Q: The target is a DUF3052 domain-containing protein from an Anaerolineae bacterium, with this sequence: MAETTLASKLYLKPGYHAATINAPQSYLPLLGDLPTGTTLADHLNAAPYDFIQLFVHHKADLDTLAPKVMAALKPGGTLWFSYPKKTGAIPTDITRDIGWETVTALGWGGVRQVSIDATWSALQFKPESAVKRKSSQ

The starting minibinder is: SPKRARLAIILRAMLEMFDEYERRRRRREEAAASGSGGDGAEDEAFLRSLRRMFDETQERYARIANSL

In silico complex, binder last:
């Protein structure tokens, strides 16, 4: 039961200092009740955060915002980027595989995708050192 | 070349970090001058985090550049 909530799918945990940036108006109802003690801001004013989810429509916005959002994350924090699904009505030039050059150039790799709703996907990123594809030099 | 393209992407990301650093710094200075309250500890923490990430990114840039 608890494993099926959107918050649990996104690893939003009790006591987190969290932010969602540029979320659609419909997003908060989808999350439902937050985990106990978790705060959720819609801005980066109280950085650093344990959890950040950034909503973007286009690669240009992702390239501009991702460096700023990533700098606001605590070491070991949880990072999601949400983008429109191809099957949805919102135009986008981002796919699961396309548009991530800035994030990957900064040393982060995509590790997990979650469906938010019919319109939005979320892709989780982690530092390359945490992706277990690295070997010693 | 792929390495040069990646360097250009990294440089742009560093410029975005610097732009946010300057915007946030100016905002904090304006708030302090107007006496709008608060100690600005959150802004200071974010400014430190931006600086740290900028420095780490600059090191990544240098490593890639040295491998050309």
């Amino acid at each position: 039961m608890a494993e099926t909530t959107l918050a649990s799918k996104l690893y939003l945990k009790p006591g987190y200092h969290a932010a969602t940036i540029n979320a659609p108006q419909s997003y908060l109802p989808l999350l439902g009740d937050l985990p106990t003690g978790t705060t959720l801001a819609d801005h980066l004013n109280a950085a650093p955060y344990d959890f950040i989810q950034l909503f973007v429509h286009h690669k240009a916005d992702l390239d501009t915002l991702a460096p700023k959002v990533m700098a606001a994350l605590k070491p070991g924090g949880t990072l999601w980027f949400s983008y429109p699904k191809k099957t949805g009505a919102i135009p986008t030039d981002i796919t699961r595989d396309i548009g991530w050059e800035t994030v990957t150039a900064l040393g982060w790799g995509g590790v997990r995708q979650v469906s938010i709703d019919a319109t939005w996907s979320a892709l989780q990123f982690k530092p390359e050192s945490a992706v277990k594809r690295k070997s010693s030099q | 070349s792929p390495k040069r393209a990646r360097l250009a992407i990294i440089l742009r990301a560093m410029l975005e970090m610097f732009d946010e650093y300057e915007r946030r710094r100016r905002r904090r200075e304006e708030a302090a001058a107007s006496g709008s309250g608060g100690d600005g500890a959150e802004d200071e923490a974010f400014l430190r985090s931006l600086r740290r990430m900028f420095d780490e990114t600059q090191e990544r840039y240098a490593r890639i550049a040295n491998s050309l």

A: Every structure and every verdict on binding here comes from computation, not measurement.

Q: What does the binder mutation I10F do in the first round?

A: Predicted affinity falls sharply. In the parent, the best design so far, I10 sits on the first helix against the target's A105. With phenylalanine, no reliable binding pose emerges, so the rigid ring may be too bulky for this spot.

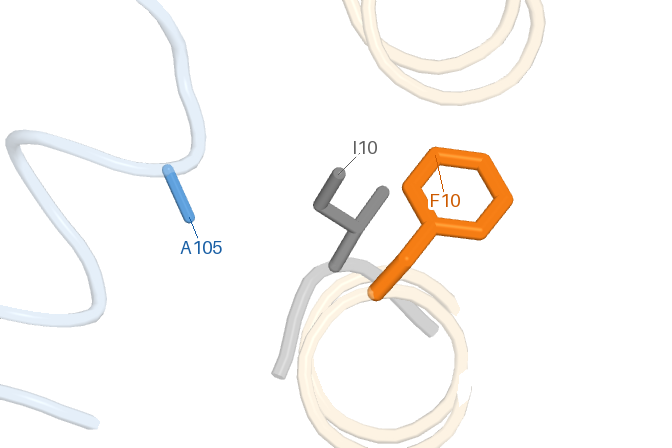
I10F is overlaid on the parent's pose near A105, with the old side chain gray, the new one orange and the target blue. Dashes in these pictures mark polar contacts in a single prediction; the text goes by what most predictions agree on, which may be fewer bonds.

Q: What about F46A, on the binder's second helix?

A: It ranks far lower. F46 nestles among the target's L44, A47, A71 and A72, and the alanine variant has no dependable pose. A methyl group probably leaves too much of that hydrophobic patch uncovered.

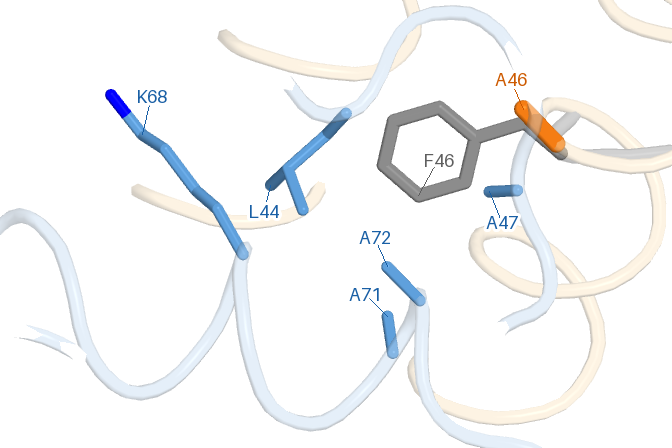
F46A is laid onto the parent's pose beside target L44, A47, K68, A71 and A72.

Q: How do R24N and S49I fare together?

A: Computed binding goes down steeply. The binder's R24 hydrogen-bonds to target N45 and the backbone of L44, while S49 bonds to the backbone of target A71. Asparagine has less reach and isoleucine has no hydroxyl, but the complex becomes uncertain and either change could be responsible.

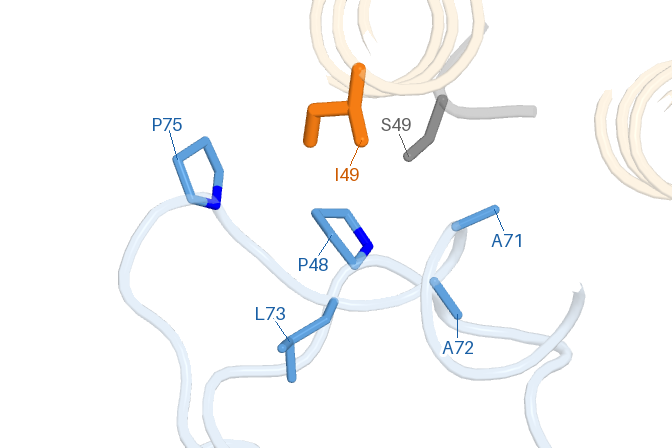
S49I is shown with target P48, A71, A72, L73 and P75.

Q: And R60I on its own?

A: That is computed to be strongly unfavorable. R60, on the second helix, lies against the target's L106. Isoleucine might seem a natural partner for leucine, yet no credible pose results. Arginine's reach or charge may matter here.

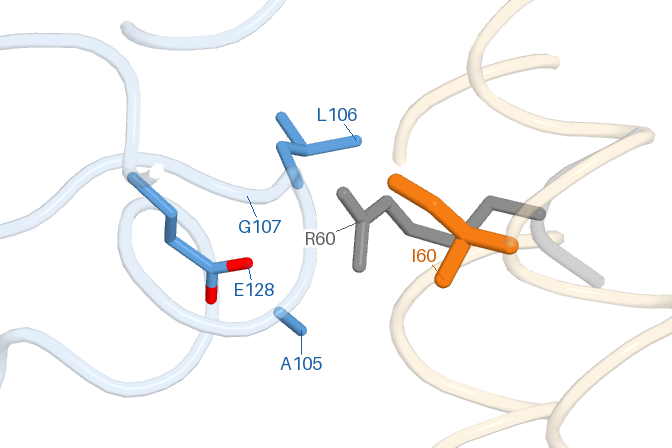
R60I is superimposed on the parent's pose near target A105, L106, G107 and E128.

Q: What happens with A13M plus E42A?

A: The pair ranks far below the parent, with no trustworthy pose. The binder's A13 fits against target P67 and L106, and E42 rests on target A46. Methionine could crowd a space suited to alanine, although this round cannot separate that from the loss of the glutamate.

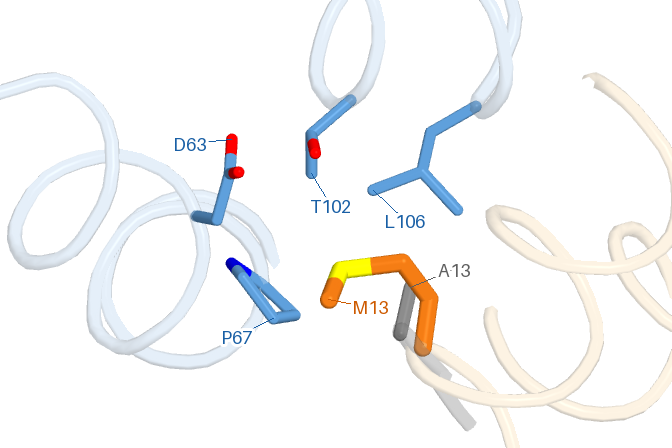
A13M appears among target D63, P67, T102 and L106.

Q: Where does D43Y leave the design?

A: Predicted affinity falls a long way. D43, on the second helix, only grazes the target's N45, yet the tyrosine variant cannot be placed with confidence. So marginal a contact does not explain the result.

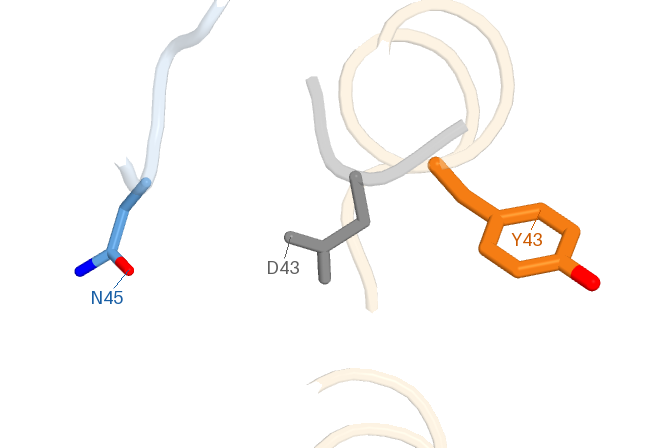
D43Y is overlaid on the parent's pose next to target N45.

Q: The next round combines E16M and M53Q. What comes of it?

A: Computed binding goes far down, and the pose is unresolved. The binder's E16 touches target T64, P67 and K68 and forms a salt bridge with that lysine, while M53 covers target M70 and A71. The mutations remove a charge pairing and put a polar amide on a nonpolar surface, and either could be costly.

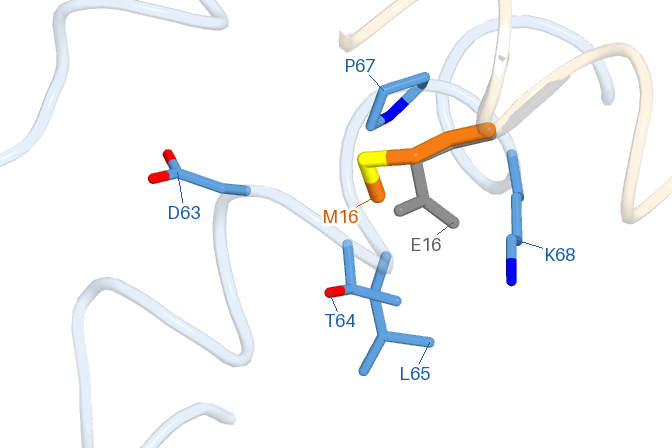
E16M is laid onto the parent's pose by target D63, T64, L65, P67 and K68.

Q: How about S49Y with R60M?

A: This variant ranks much lower and has no convincing pose. It replaces the serine that bonds to the backbone of target A71 and the arginine that leans on target L106. Methionine keeps a flexible chain without the charge, but its effect is entangled with the tyrosine's.

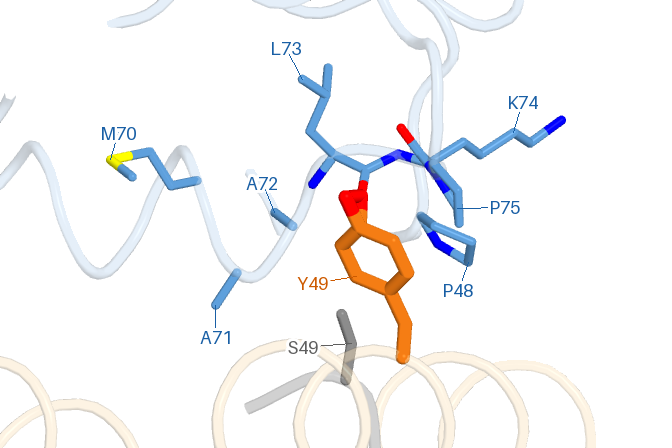
S49Y is drawn with target P48, M70, A71, A72, L73, K74 and P75.

Q: What does S49F do alone?

A: It is computed to be highly unfavorable, again without a reliable pose. Phenylalanine cannot make the serine's hydrogen bond to target A71 and needs much more room. Together with the isoleucine and tyrosine variants, this suggests that binder position 49 suits a small polar residue.

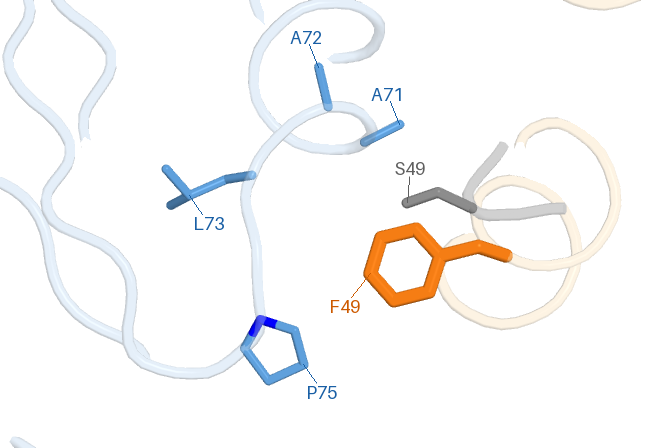
S49F is superimposed on the parent's pose near target A71, A72, L73 and P75.

Q: What is the outcome for F46Y?

A: Predicted affinity rises, and this design becomes the parent. The ring keeps its contacts with target A47, A71 and A72, gives up L44, and gains a hydrogen bond to the backbone of K68. Tyrosine plausibly suits the site by covering the alanines while offering a hydroxyl to the main chain. Elsewhere, binder R23 no longer sits near the similarly charged K68, which may help, and binder R27 loses its hydrogen bond to target N45.

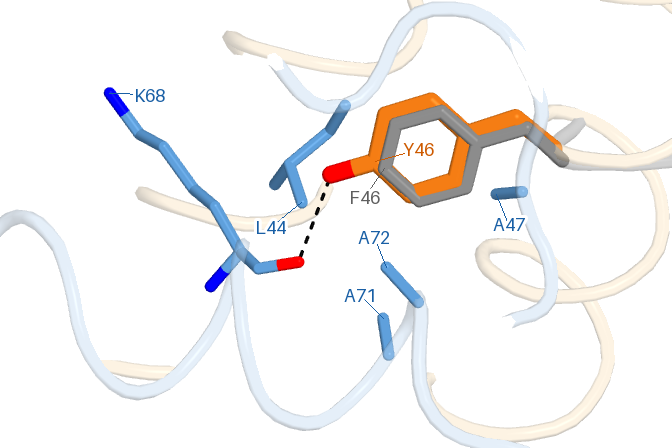
F46Y is shown among target L44, A47, K68, A71 and A72.

Q: With Y46 carried forward, what does E16K do?

A: Computed binding goes down drastically, leaving no dependable pose. Binder E16 rests on target T64 and P67 and pairs with K68. Lysine turns that attraction into likely repulsion, which points to the value of a negative charge here.

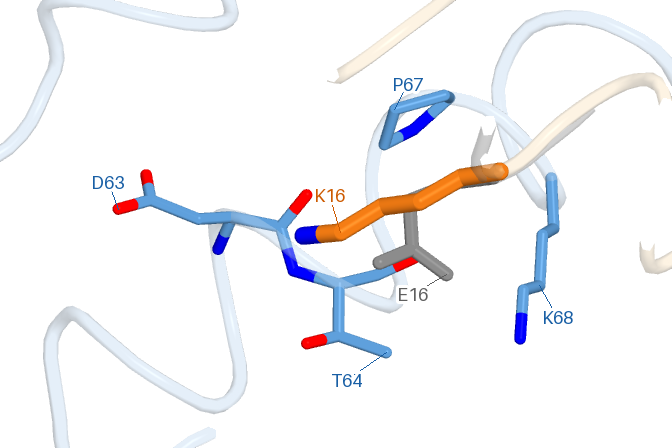
E16K is overlaid on the parent's pose beside target D63, T64, P67 and K68.

Q: And E42Q together with L50M?

A: The combination ranks lower. Binder E42 touches target N45 and A46, whereas Q42 keeps only A46, and M50 sits on target A71 just as leucine does. Binder E16 gains packing against target K68, and binder R24 and S49 gain hydrogen bonds to the backbones of target N45 and A71, respectively. The contacts therefore give no clear reason for the decline.

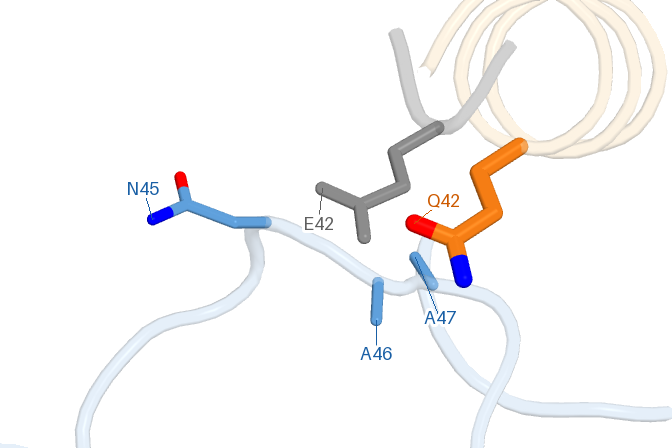
E42Q appears next to target N45, A46 and A47.

Q: What if E16M is paired with Y46F?

A: Predicted affinity falls markedly. M16 holds on to target T64 but loses P67 and the K68 salt bridge. F46 retains target A47 and A72 but loses A71 and the hydrogen bond to the K68 backbone. Binder S49 regains its bond to A71, while R23 comes close to K68 again. Losing both polar links to that lysine is a plausible cause, though their shares are unknown.

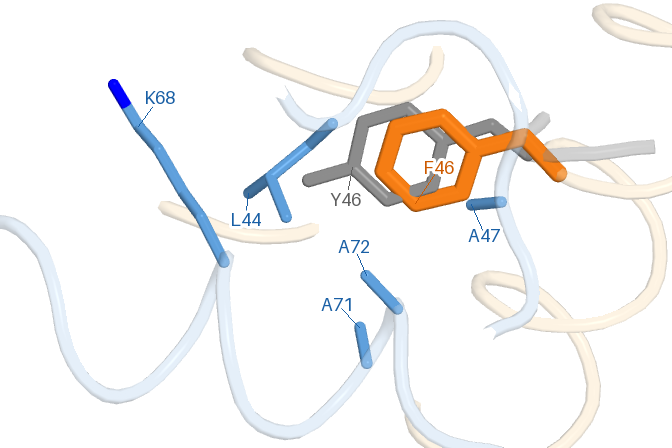
Y46F is drawn with target L44, A47, K68, A71 and A72.

Q: How does E16R with S49T turn out?

A: It is computed to be very unfavorable. R16 leaves target T64, P67 and K68 for D63, and T49 presses on target A71, which this parent's serine only brushes. The binder shifts, parting its I9 from target T102, its A13 from P67 and its Y46 from A47. Charge reversal may drive the movement, but threonine's extra methyl could contribute.

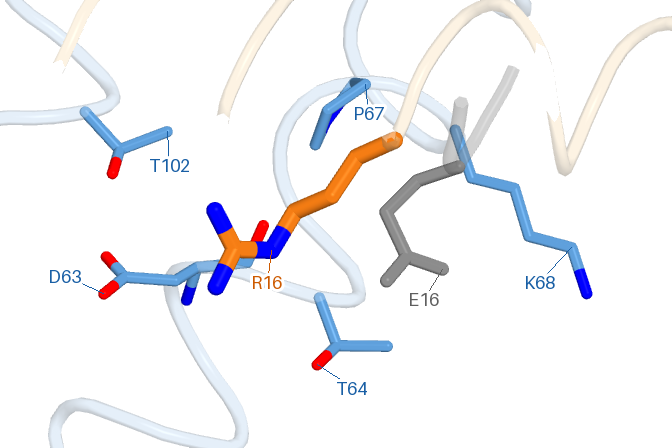
E16R is shown with target D63, T64, P67, K68 and T102.

Q: What does E20N give?

A: A design that ranks far lower, with no credible pose. E20, a helical turn along from E16, lies against the target's K68. Asparagine is shorter and neutral, so it may lose both that contact and a broader electrostatic attraction.

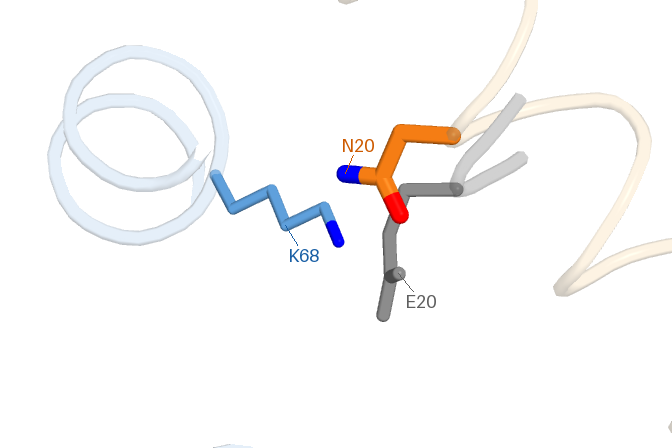
E20N is laid onto the parent's pose beside target K68.

Q: How do E16Q and R24S do as a pair?

A: Computed binding goes down heavily. Q16 preserves the contacts with target T64 and P67 but not the K68 salt bridge. S24 makes no lasting contact, whereas arginine reaches the backbone of target L44. Binder S49 recovers its bond to target A71, evidently without compensating. The result fits a need for charge at 16, reach at 24, or both.

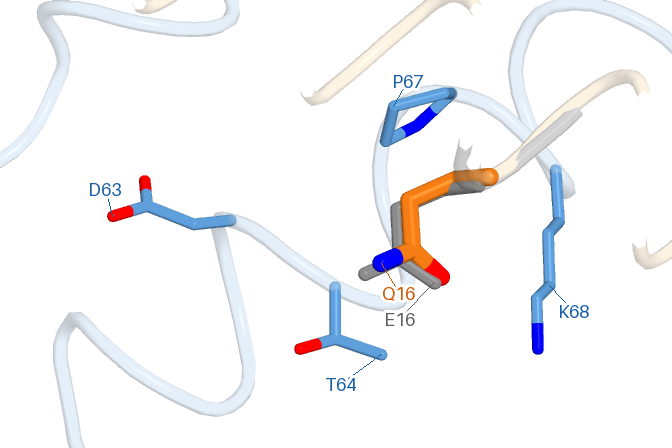
E16Q appears among target D63, T64, P67 and K68.

Q: What happens with I10L plus E42A?

A: Predicted affinity rises, making this the new parent. L10 sits on target A105 as isoleucine does, and A42 keeps target A46 while letting go of N45. Binder R27 regains its hydrogen bond to N45 and M53 extends to target P67, although R23 is back near K68. Leucine and alanine both favor helices, which may help, but neither can be credited alone. Since E42A is acceptable here, A13M looks the likelier problem in their earlier pairing.

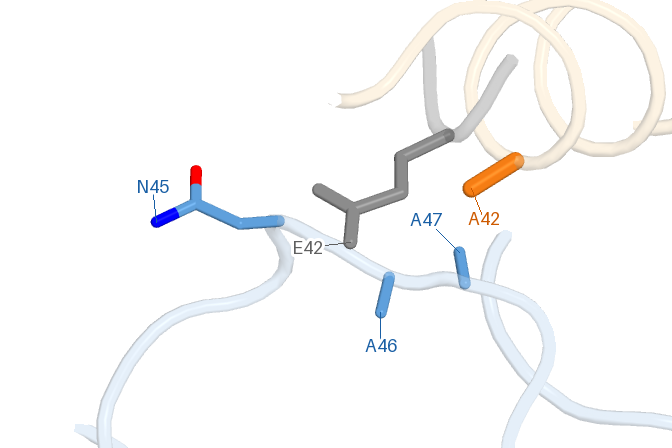
E42A is drawn beside target N45, A46 and A47.

Q: With those mutations kept, what does M53L do?

A: Computed binding is essentially unchanged, so the parent stays. Binder M53 spans target P67, M70, A71 and L106. Leucine touches only M70 and A71, but binder M17 picks up L106, perhaps offsetting the loss.

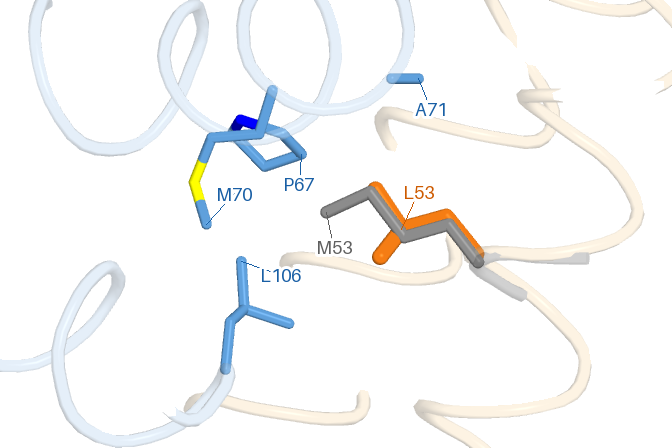
M53L is shown with target P67, M70, A71 and L106.

Q: Which design is best overall?

A: The one carrying I10L, E42A and F46Y, which ranks higher than the start and has a confidently predicted interface. Its sequence is: SPKRARLAILLRAMLEMFDEYERRRRRREEAAASGSGGDGAADEAYLRSLRRMFDETQERYARIANSL

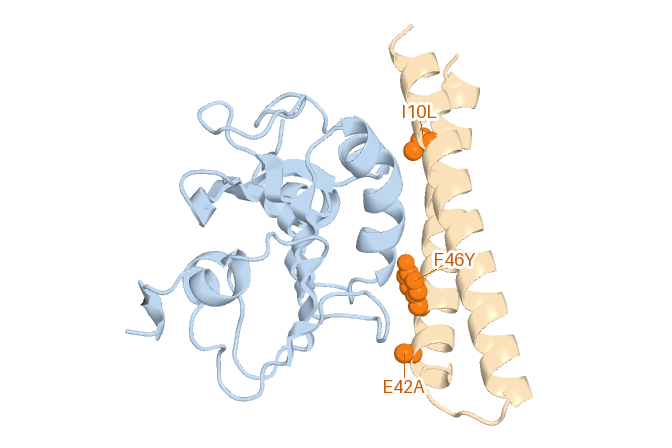
The final complex has the target in pale blue, the binder in pale orange and side chains that differ from the start as orange spheres.

Q: What does this target want from a binder?

A: The predictions favor a nonpolar core with polar links around target K68. Binder position 46 does best with tyrosine, covering target A47, A71 and A72 and bonding to the K68 backbone. Glutamates at binder 16 and 20 complement that lysine's side chain.

Along the target's P67, M70, A71, A105 and L106, the favored binder residues are leucine at 10 and 50, alanine at 13, and methionine or leucine at 53. At the edges, the best design keeps serine at 49, alanine at 42, aspartate at 43 and arginines at 24, 27 and 60, though 27 is never varied and the evidence for 13, 24, 42 and 50 comes only from paired mutations.

The predictions argue against bulky rings at binder 10, 43 or 49, a small residue at 46, isoleucine at 60, and losing the negative charge at 16 or 20.